Target, an ArsR/SmtB family transcription factor from Clostridium algidicarnis: MNFIDKLINYFKLLSDETRLRIMVLLFHNEFCVCQICGITGISQPNVSKHLARLRDMGLVKDERKEQYTFYSLNIKDKLFENILEDIVTSVNDYPTLKSDKEKSKAAAKYIELTSMH

Starting design, an 82-residue minibinder: SVKEIFDYFKSQYKNEDFVFLESIEYFIENNIDLKEVLNYFKDYFGLDDDDDDDEDDEEALYRVLEMLLGKEGFEYFIKNLQ

In silico complex, binder last:
């Protein structure tokens, strides 16, 4: 694979709203699927599908903690990390991302809410 | 039906990983047609209608199943798919 194809693939990943929101949420924190669903309002099948793609590309790693699996970013490419960091520092300019950030502060409650629904 | 069985396990477990593990075990132990199970999961994850470029539906399905079932659970499922 040539280096330009790698960069193109990074932008293809970022071009999906669900994947963008997941990666922004995971930049500084780890979350389980239920927390991501509660924060974003995106369905569990859709969140799990995108996490699996990111994990297969080596961009997300998982760790089992009690009865939940938590996901975090595993970005090795410095350019991609810098691009994502710039987006993360600008979240307050984008209502959807700002809302995700605010909801993430109470992430524990989304484990309980998802469990009840 | 596959959907009804899966929905039952969804009502019993909060953790998506456990829902899939327990459902797969049930399907295999009760000789449910695993081709039917695969088709159900392709629909459940929206893989047959909503593909990105260069993504095989079956490959995408196996990626998400391997993540949710873990390596051992996925190997158990694949072994019984035959």
């Amino acid at each position: 694979m040539n280096f330009i194809d790698k960069l193109i693939n990074y932008f293809k990943l970022l071009s999906d709203e669900t994947r963008l929101r997941i990666m922004v949420l995971l930049f500084h924190n780890e979350f389980c699927v239920c927390q991501i669903c509660g924060i974003t309002g995106i369905s569990q099948p859709n969140v799990s599908k995108h996490l699996a793609r990111l994990r297969d590309m080596g961009l997300v790693k998982d760790e089992r903690k009690e009865q939940y699996t938590f996901y975090s970013l595993n970005i090795k490419d410095k350019l991609f990390e810098n691009i994502l960091e710039d987006i993360v520092t600008s979240v307050n300019d984008y209502p959807t991302l700002k809302s995700d950030k605010e909801k993430s502060k109470a992430a524990a409650k989304y484990i309980e809410l998802t469990s009840m629904h | 039906s596959v959907k009804e069985i899966f929905d039952y396990f969804k009502s019993q477990y909060k953790n998506e990983d456990f829902v899939f593990l327990e459902s797969i075990e049930y399907f295999i132990e009760n000789n449910i047609d695993l081709k039917e199970v695969l088709n159900y999961f392709k629909d459940y994850f929206g893989l047959d209608d909503d593909d990105d470029d260069d993504e095989d539906d079956e490959e995408a399905l196996y990626r998400v199943l391997e993540m949710l079932l873990g390596k051992e659970g996925f190997e158990y499922f694949i072994k019984n798919l035959q």

The site centered on the target helix carrying P45, S48, K49, A52, R53, R55 and D56, which met the binder's helices 2 to 4. An acidic binder loop paired with target R19 and R53, while binder residues 15 to 18 reached target Q67 and T69. Every structure and outcome here was computed, and none was measured. Each round mutated the best design so far, called the parent.

## Round 1: N15W+F18N+R63H

Binder N15 had hydrogen-bonded to the backbone of target Q67, and F18 had rested against the same residue. R63, in helix 4, had touched target A52 and formed a salt bridge with D56. The combination was predicted to be severely damaging. The variant could not be placed reliably on the target, and with two patches altered, no single mutation could be blamed.

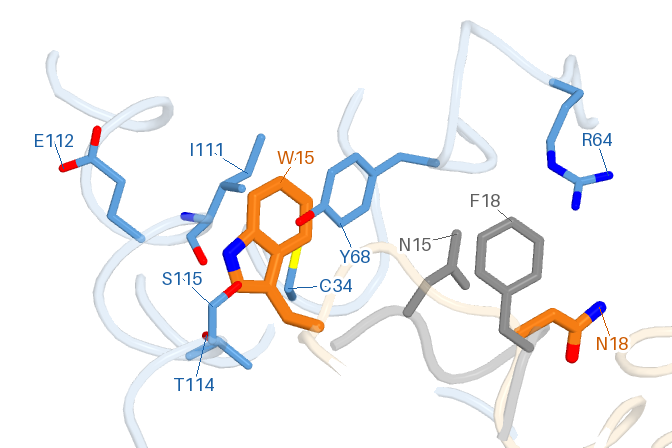
Binder N15W and F18N, with old side chains in gray, new ones in orange, and target residues including R64, Y68 and S115 in blue. Here and below, any dashes link polar atoms that lie close in one sampled model; only those that persist from model to model count as bonds in the text.

## Round 2: R63K+M67E

Both mutations fell in binder helix 4, where R63 had paired with target D56 and M67 had nestled among target S48, L51, A52, R55 and Y71. This variant was a far poorer predicted binder. No dependable binding mode emerged. Lysine kept the positive charge, so a carboxylate in methionine's partly nonpolar niche was the likelier cause, though it was not tested alone.

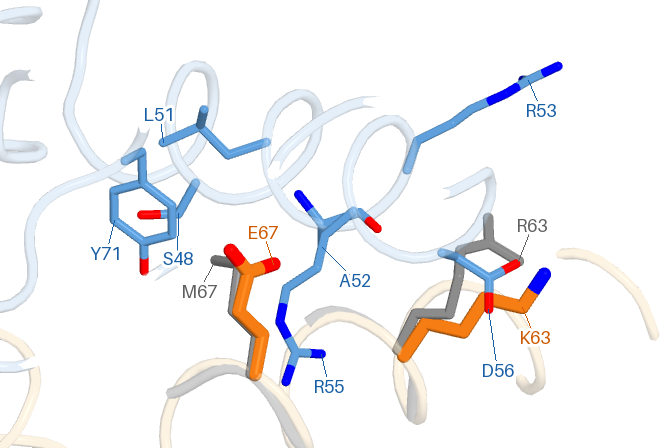
Binder M67E and R63K with target L51, A52, R55, D56 and Y71.

## Round 3: F45R+E55L

F45, in binder helix 3, had lain against target P45 and hydrogen-bonded through its backbone to K49. Binder E55 had made a salt bridge with target R53. The pair was computed to be highly unfavorable, and the binder's position became uncertain. Losing an aromatic contact and making the binder more positive beside a basic surface could both have contributed.

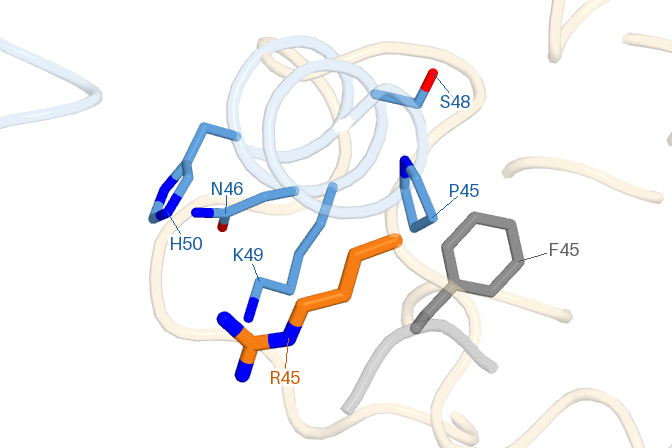
Binder F45R with target P45, N46, S48, K49 and H50.

## Round 4: D17N

D17, in binder helix 2, had hydrogen-bonded to target T69. Swapping its carboxylate for an amide was predicted to be advantageous, and the variant became the parent. N17 kept the bond, while binder K14, N15 and F18 gained packing against target Y68, Q67 and R64, respectively. The hydrogen bond apparently needed no charge, and a neutral residue may have let this segment settle closer.

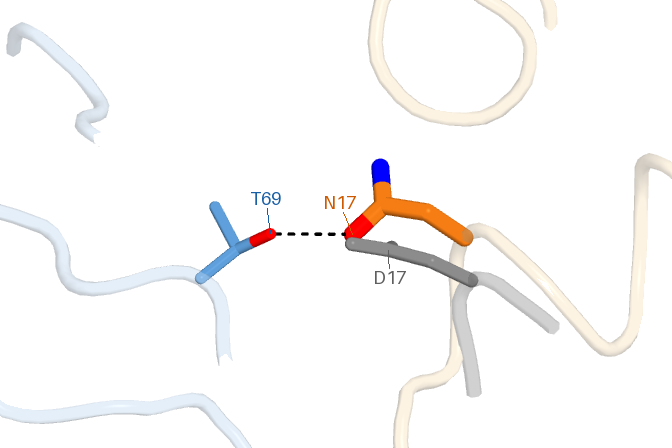
Binder D17N with target T69.

## Round 5: D51Y

D51 sat in the binder's acidic loop and had no lasting contact with the target. Tyrosine there was predicted to destabilize the complex greatly, leaving no trustworthy bound arrangement. Direct contacts did not explain this. The aspartate may have supported the loop's shape or its longer-range attraction to the basic target helix.

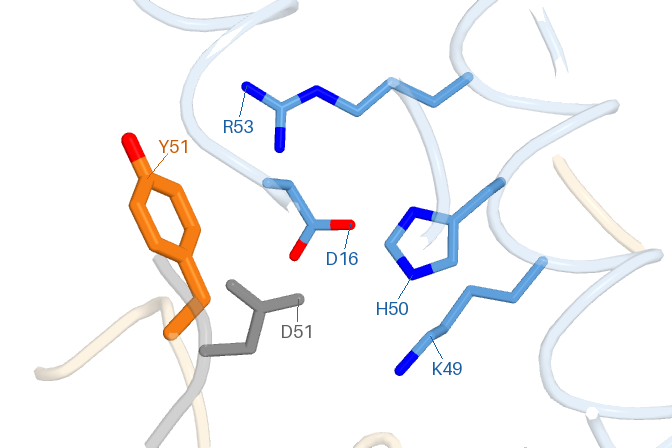
Binder D51Y with target D16, K49, H50 and R53.

## Round 6: Y44K

Y44, in binder helix 3, had leaned on target P45. The lysine variant was a much poorer predicted binder, with no well-defined position on the target. Aromatic rings pack well against proline, and a flexible, charged side chain probably could not replace that surface.

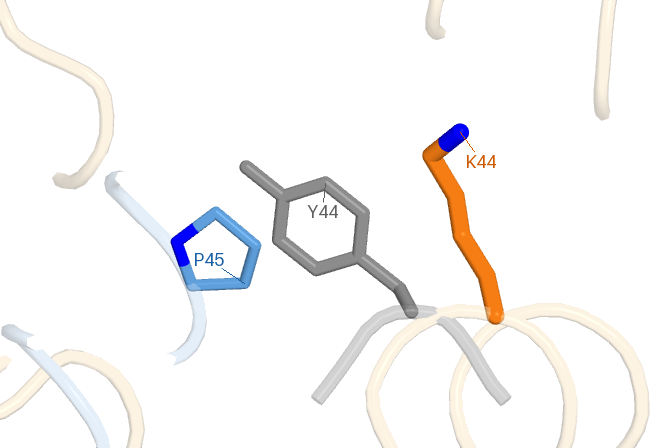
Binder Y44K with target P45.

## Round 7: E16P+V64T

E16, at the start of binder helix 2, had hydrogen-bonded to target Q44 and S48. V64, in helix 4, had touched target S48 and A52. Together the mutations were computed to be strongly unfavorable. New contacts could not be assigned. Proline removed a hydrogen-bonding side chain and threonine put a hydroxyl in place of a packed methyl group, but this round could not separate their effects.

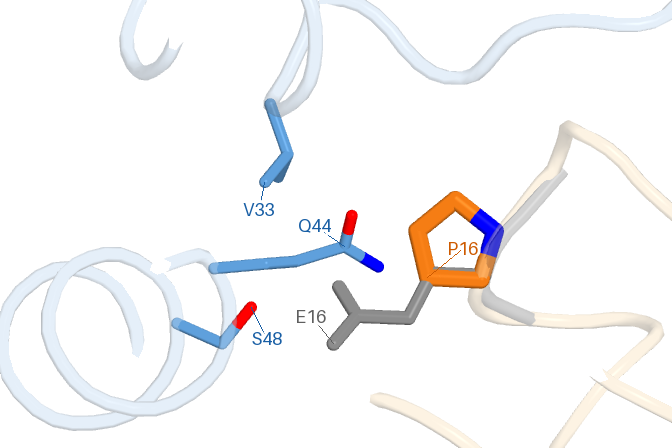
Binder E16P with target V33, Q44 and S48.

## Round 8: E16D+L47E

This pair shortened binder E16, the partner of target Q44 and S48, and replaced loop residue L47, which had lain along target K49. It was predicted to be very damaging, and the complex had no reliable geometry. Aspartate may have fallen short of its partners, or glutamate may have been a poor substitute for leucine against the lysine's hydrocarbon stem.

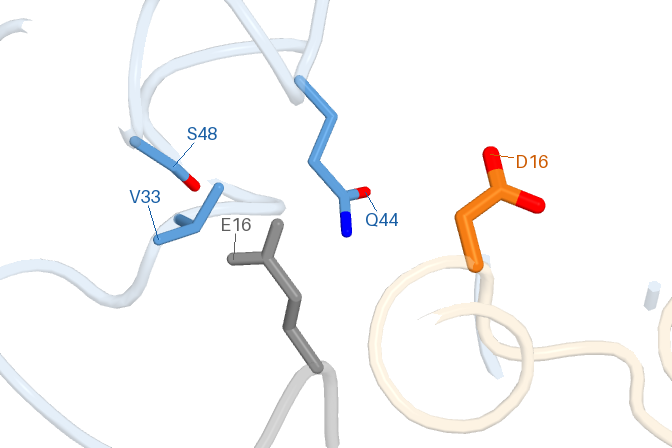
Binder E16D with target V33, Q44 and S48.

## Round 9: E16G+R63D

Binder E16 gave up the side chain that had reached target Q44 and S48, while R63, which had touched target A52 and D56, reversed its charge. The result was a far poorer predicted binder whose placement remained unresolved. Repulsion from target D56 was a plausible cause, and glycine may also have loosened helix 2.

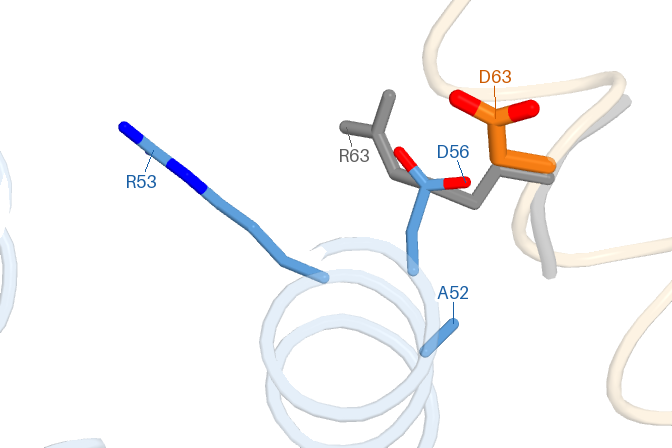
Binder R63D with target A52, R53 and D56.

## Round 10: D7E+E16L+V64T

D7, in binder helix 1, had no regular target partner, whereas E16 had engaged target Q44 and S48, and V64 had met S48 and A52. The three mutations were predicted to destabilize the complex severely. No credible interface formed. V64T was shared with round 7, which made it a suspect, but position 16 had changed both times.

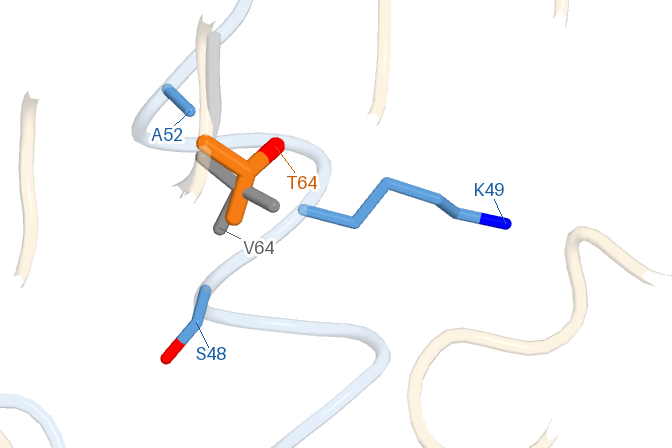
Binder V64T with target S48, K49 and A52.

## Round 11: K10Q+F18Y

K10, in binder helix 1, had made no persistent target contact, and F18, in helix 2, had rested on target R64. The pair was computed to be favorable and joined D17N in the parent. Neither Q10 nor Y18 held a steady contact with the target, so the interface offered no clear explanation for the gain.

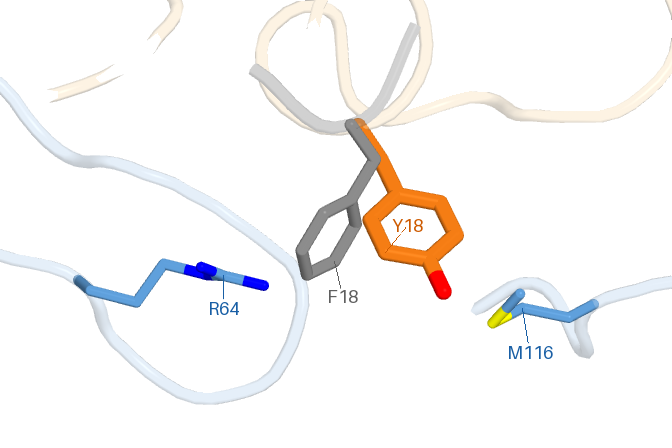
Binder F18Y with target R64 and M116.

## Round 12: Q12N+V64T+M67V

Binder Q12, in helix 1, had no stable target contact. V64 had touched target S48 and A52, and M67 had filled the niche between S48, L51, A52, R55 and Y71. This set was predicted to be highly damaging.

V67 reached only target A52 and R55, and T64 met K49 and A52. Binder F45 gained packing against target K49, but L47 lost it, and R63 lost both its A52 contact and its D56 salt bridge. Valine was probably too short for the niche, although the other mutations may have shared the cost.

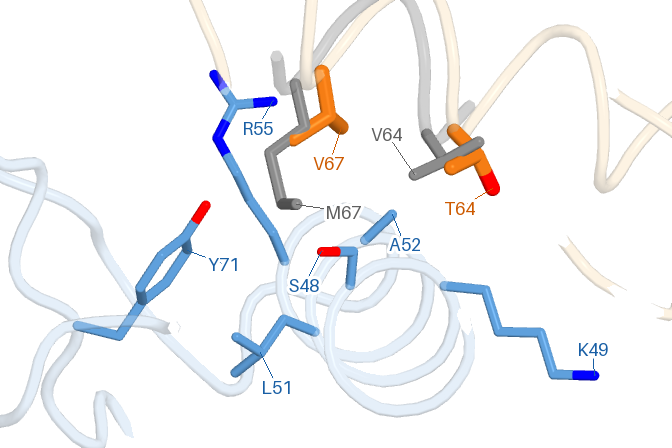
Binder M67V and V64T with target S48, K49, L51, A52, R55 and Y71.

## Round 13: N15E+E16P+D57P

Binder N15 had touched target Q67 and bonded to its backbone, E16 had bonded to target Q44 and S48, and D57, in helix 4, had no consistent partner. The variant was a better predicted binder, and all three mutations were carried forward.

E15 lay against target Y68 and hydrogen-bonded to the T69 backbone, while P16 fitted against V33 and Q44. Binder Y18 and V64 added contacts with target Q67 and K49, respectively, and P57 made no steady one. Proline often suits the first turn of a helix and may have helped here, but no mutation was isolated. Its acceptance at position 16 increased the suspicion on V64T in round 7.

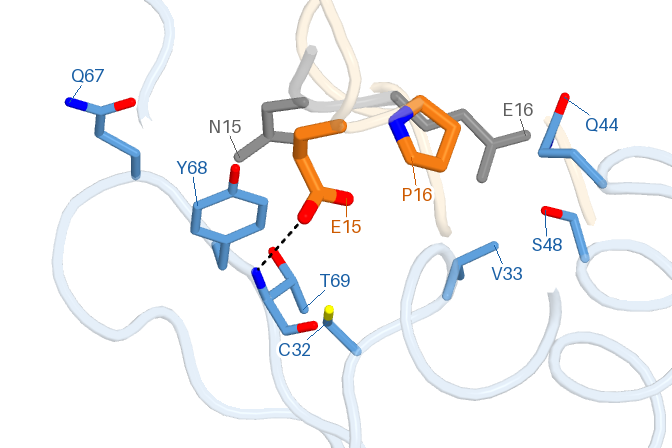
Binder N15E and E16P with target V33, Q44, Q67, Y68 and T69.

## Round 14: P16H

Binder P16 had sat against target V33 and Q44. Histidine was computed to be unfavorable, so proline stayed. H16 kept both contacts and even added a hydrogen bond to target S48, so contacts alone did not account for the decline. Proline's rigidity at the helix start may have been worth more than the extra bond.

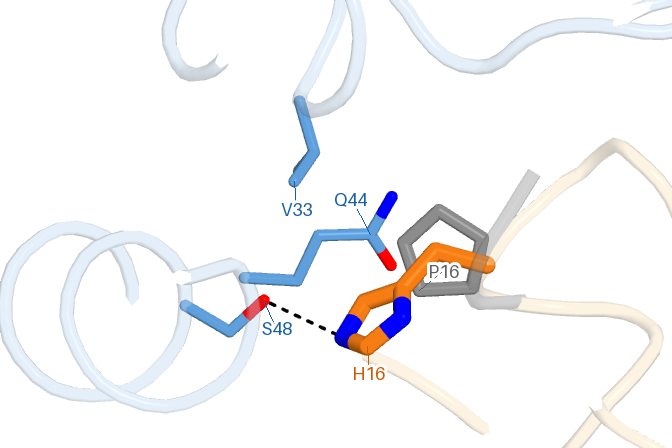
Binder P16H with target V33, Q44 and S48.

## Round 15: D54E+R63D+L68P

Binder loop residue D54 had no sustained target contact. In helix 4, R63 had stretched across target A52, R53 and D56, and L68 had just grazed S48. The mutations were predicted to destabilize the complex drastically, and no convincing bound structure resulted. Proline may have disrupted the helix beside M67, while D63 may have repelled target D56, as suspected in round 9.

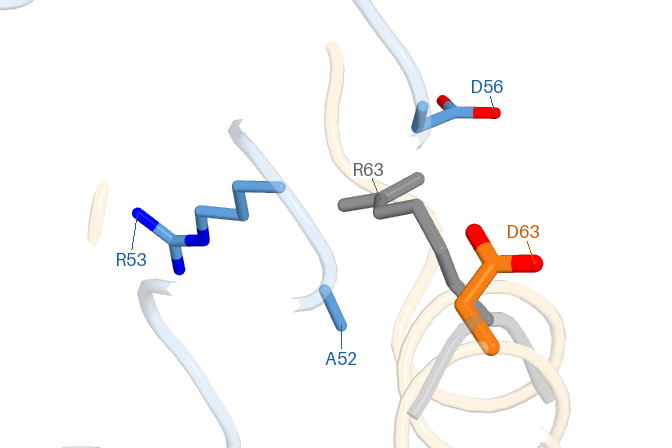
Binder R63D with target A52, R53 and D56.

## Round 16: F20Y+E22L

Neither F20 nor E22, both in binder helix 2, had consistently touched the target. The variant was a poorer predicted binder and was not kept. Y20 only brushed target Q44, and L22 found no partner. Binder L68 gained contact with target S48 as V64 lost it, and the hydrogen bonds from binder E15 to target T69 and from F45 to K49 disappeared. The mutations may have shifted how the binder's helices sat on the site.

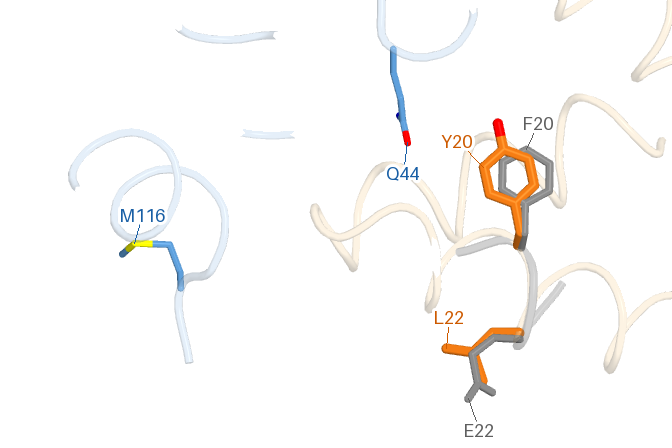
Binder F20Y and E22L with target Q44 and M116.

## The final design

The best design came from round 13. It carried K10Q+N15E+E16P+D17N+F18Y+D57P and was a far better predicted binder than the starting design.

Final sequence: SVKEIFDYFQSQYKEPNYVFLESIEYFIENNIDLKEVLNYFKDYFGLDDDDDDDEDPEEALYRVLEMLLGKEGFEYFIKNLQ

In its confidently modelled interface, binder Y13 touched target M116 and Y18 hydrogen-bonded to target R64. The earlier bond from binder N17 to target T69 was no longer among the contacts.

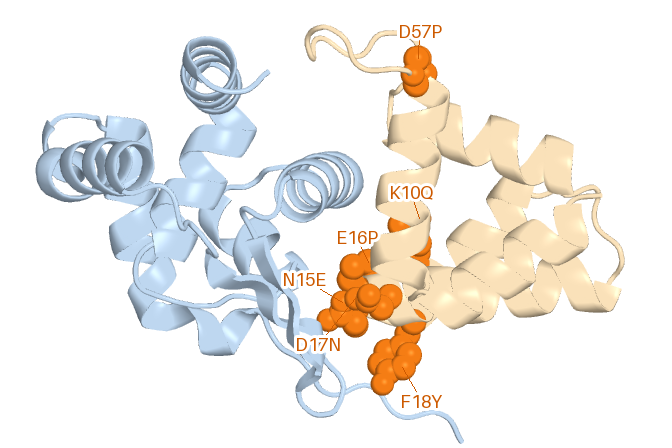
The whole final complex, with the target in pale blue, the binder in pale orange and side chains that differ from the start as orange spheres.

## What this target wanted

The predictions favored close packing along the target helix: aromatic Y44 and F45 on target P45, compact nonpolar V64 over target S48, K49 and A52, and long, flexible M67 reaching target L51 and Y71. Charged residues flanked this core, with binder R63 beside target D56, D52 paired with target R19 and R53, and E55 with R53. Around the start of binder helix 2, the favored combination was E15 against target Y68 and T69, rigid P16 on target V33 and Q44, neutral N17, and Y18 by target R64 and Q67.

Single mutations argued against lysine at binder position 44, histidine in place of P16, and tyrosine at 51, even though D51 had no steady contact. With less certainty, because they came in combinations, the predictions also disfavored a short or charged residue at 67, threonine at 64, an acid at 47 or 63, arginine at 45, loss of the acid at 55, and proline at 68.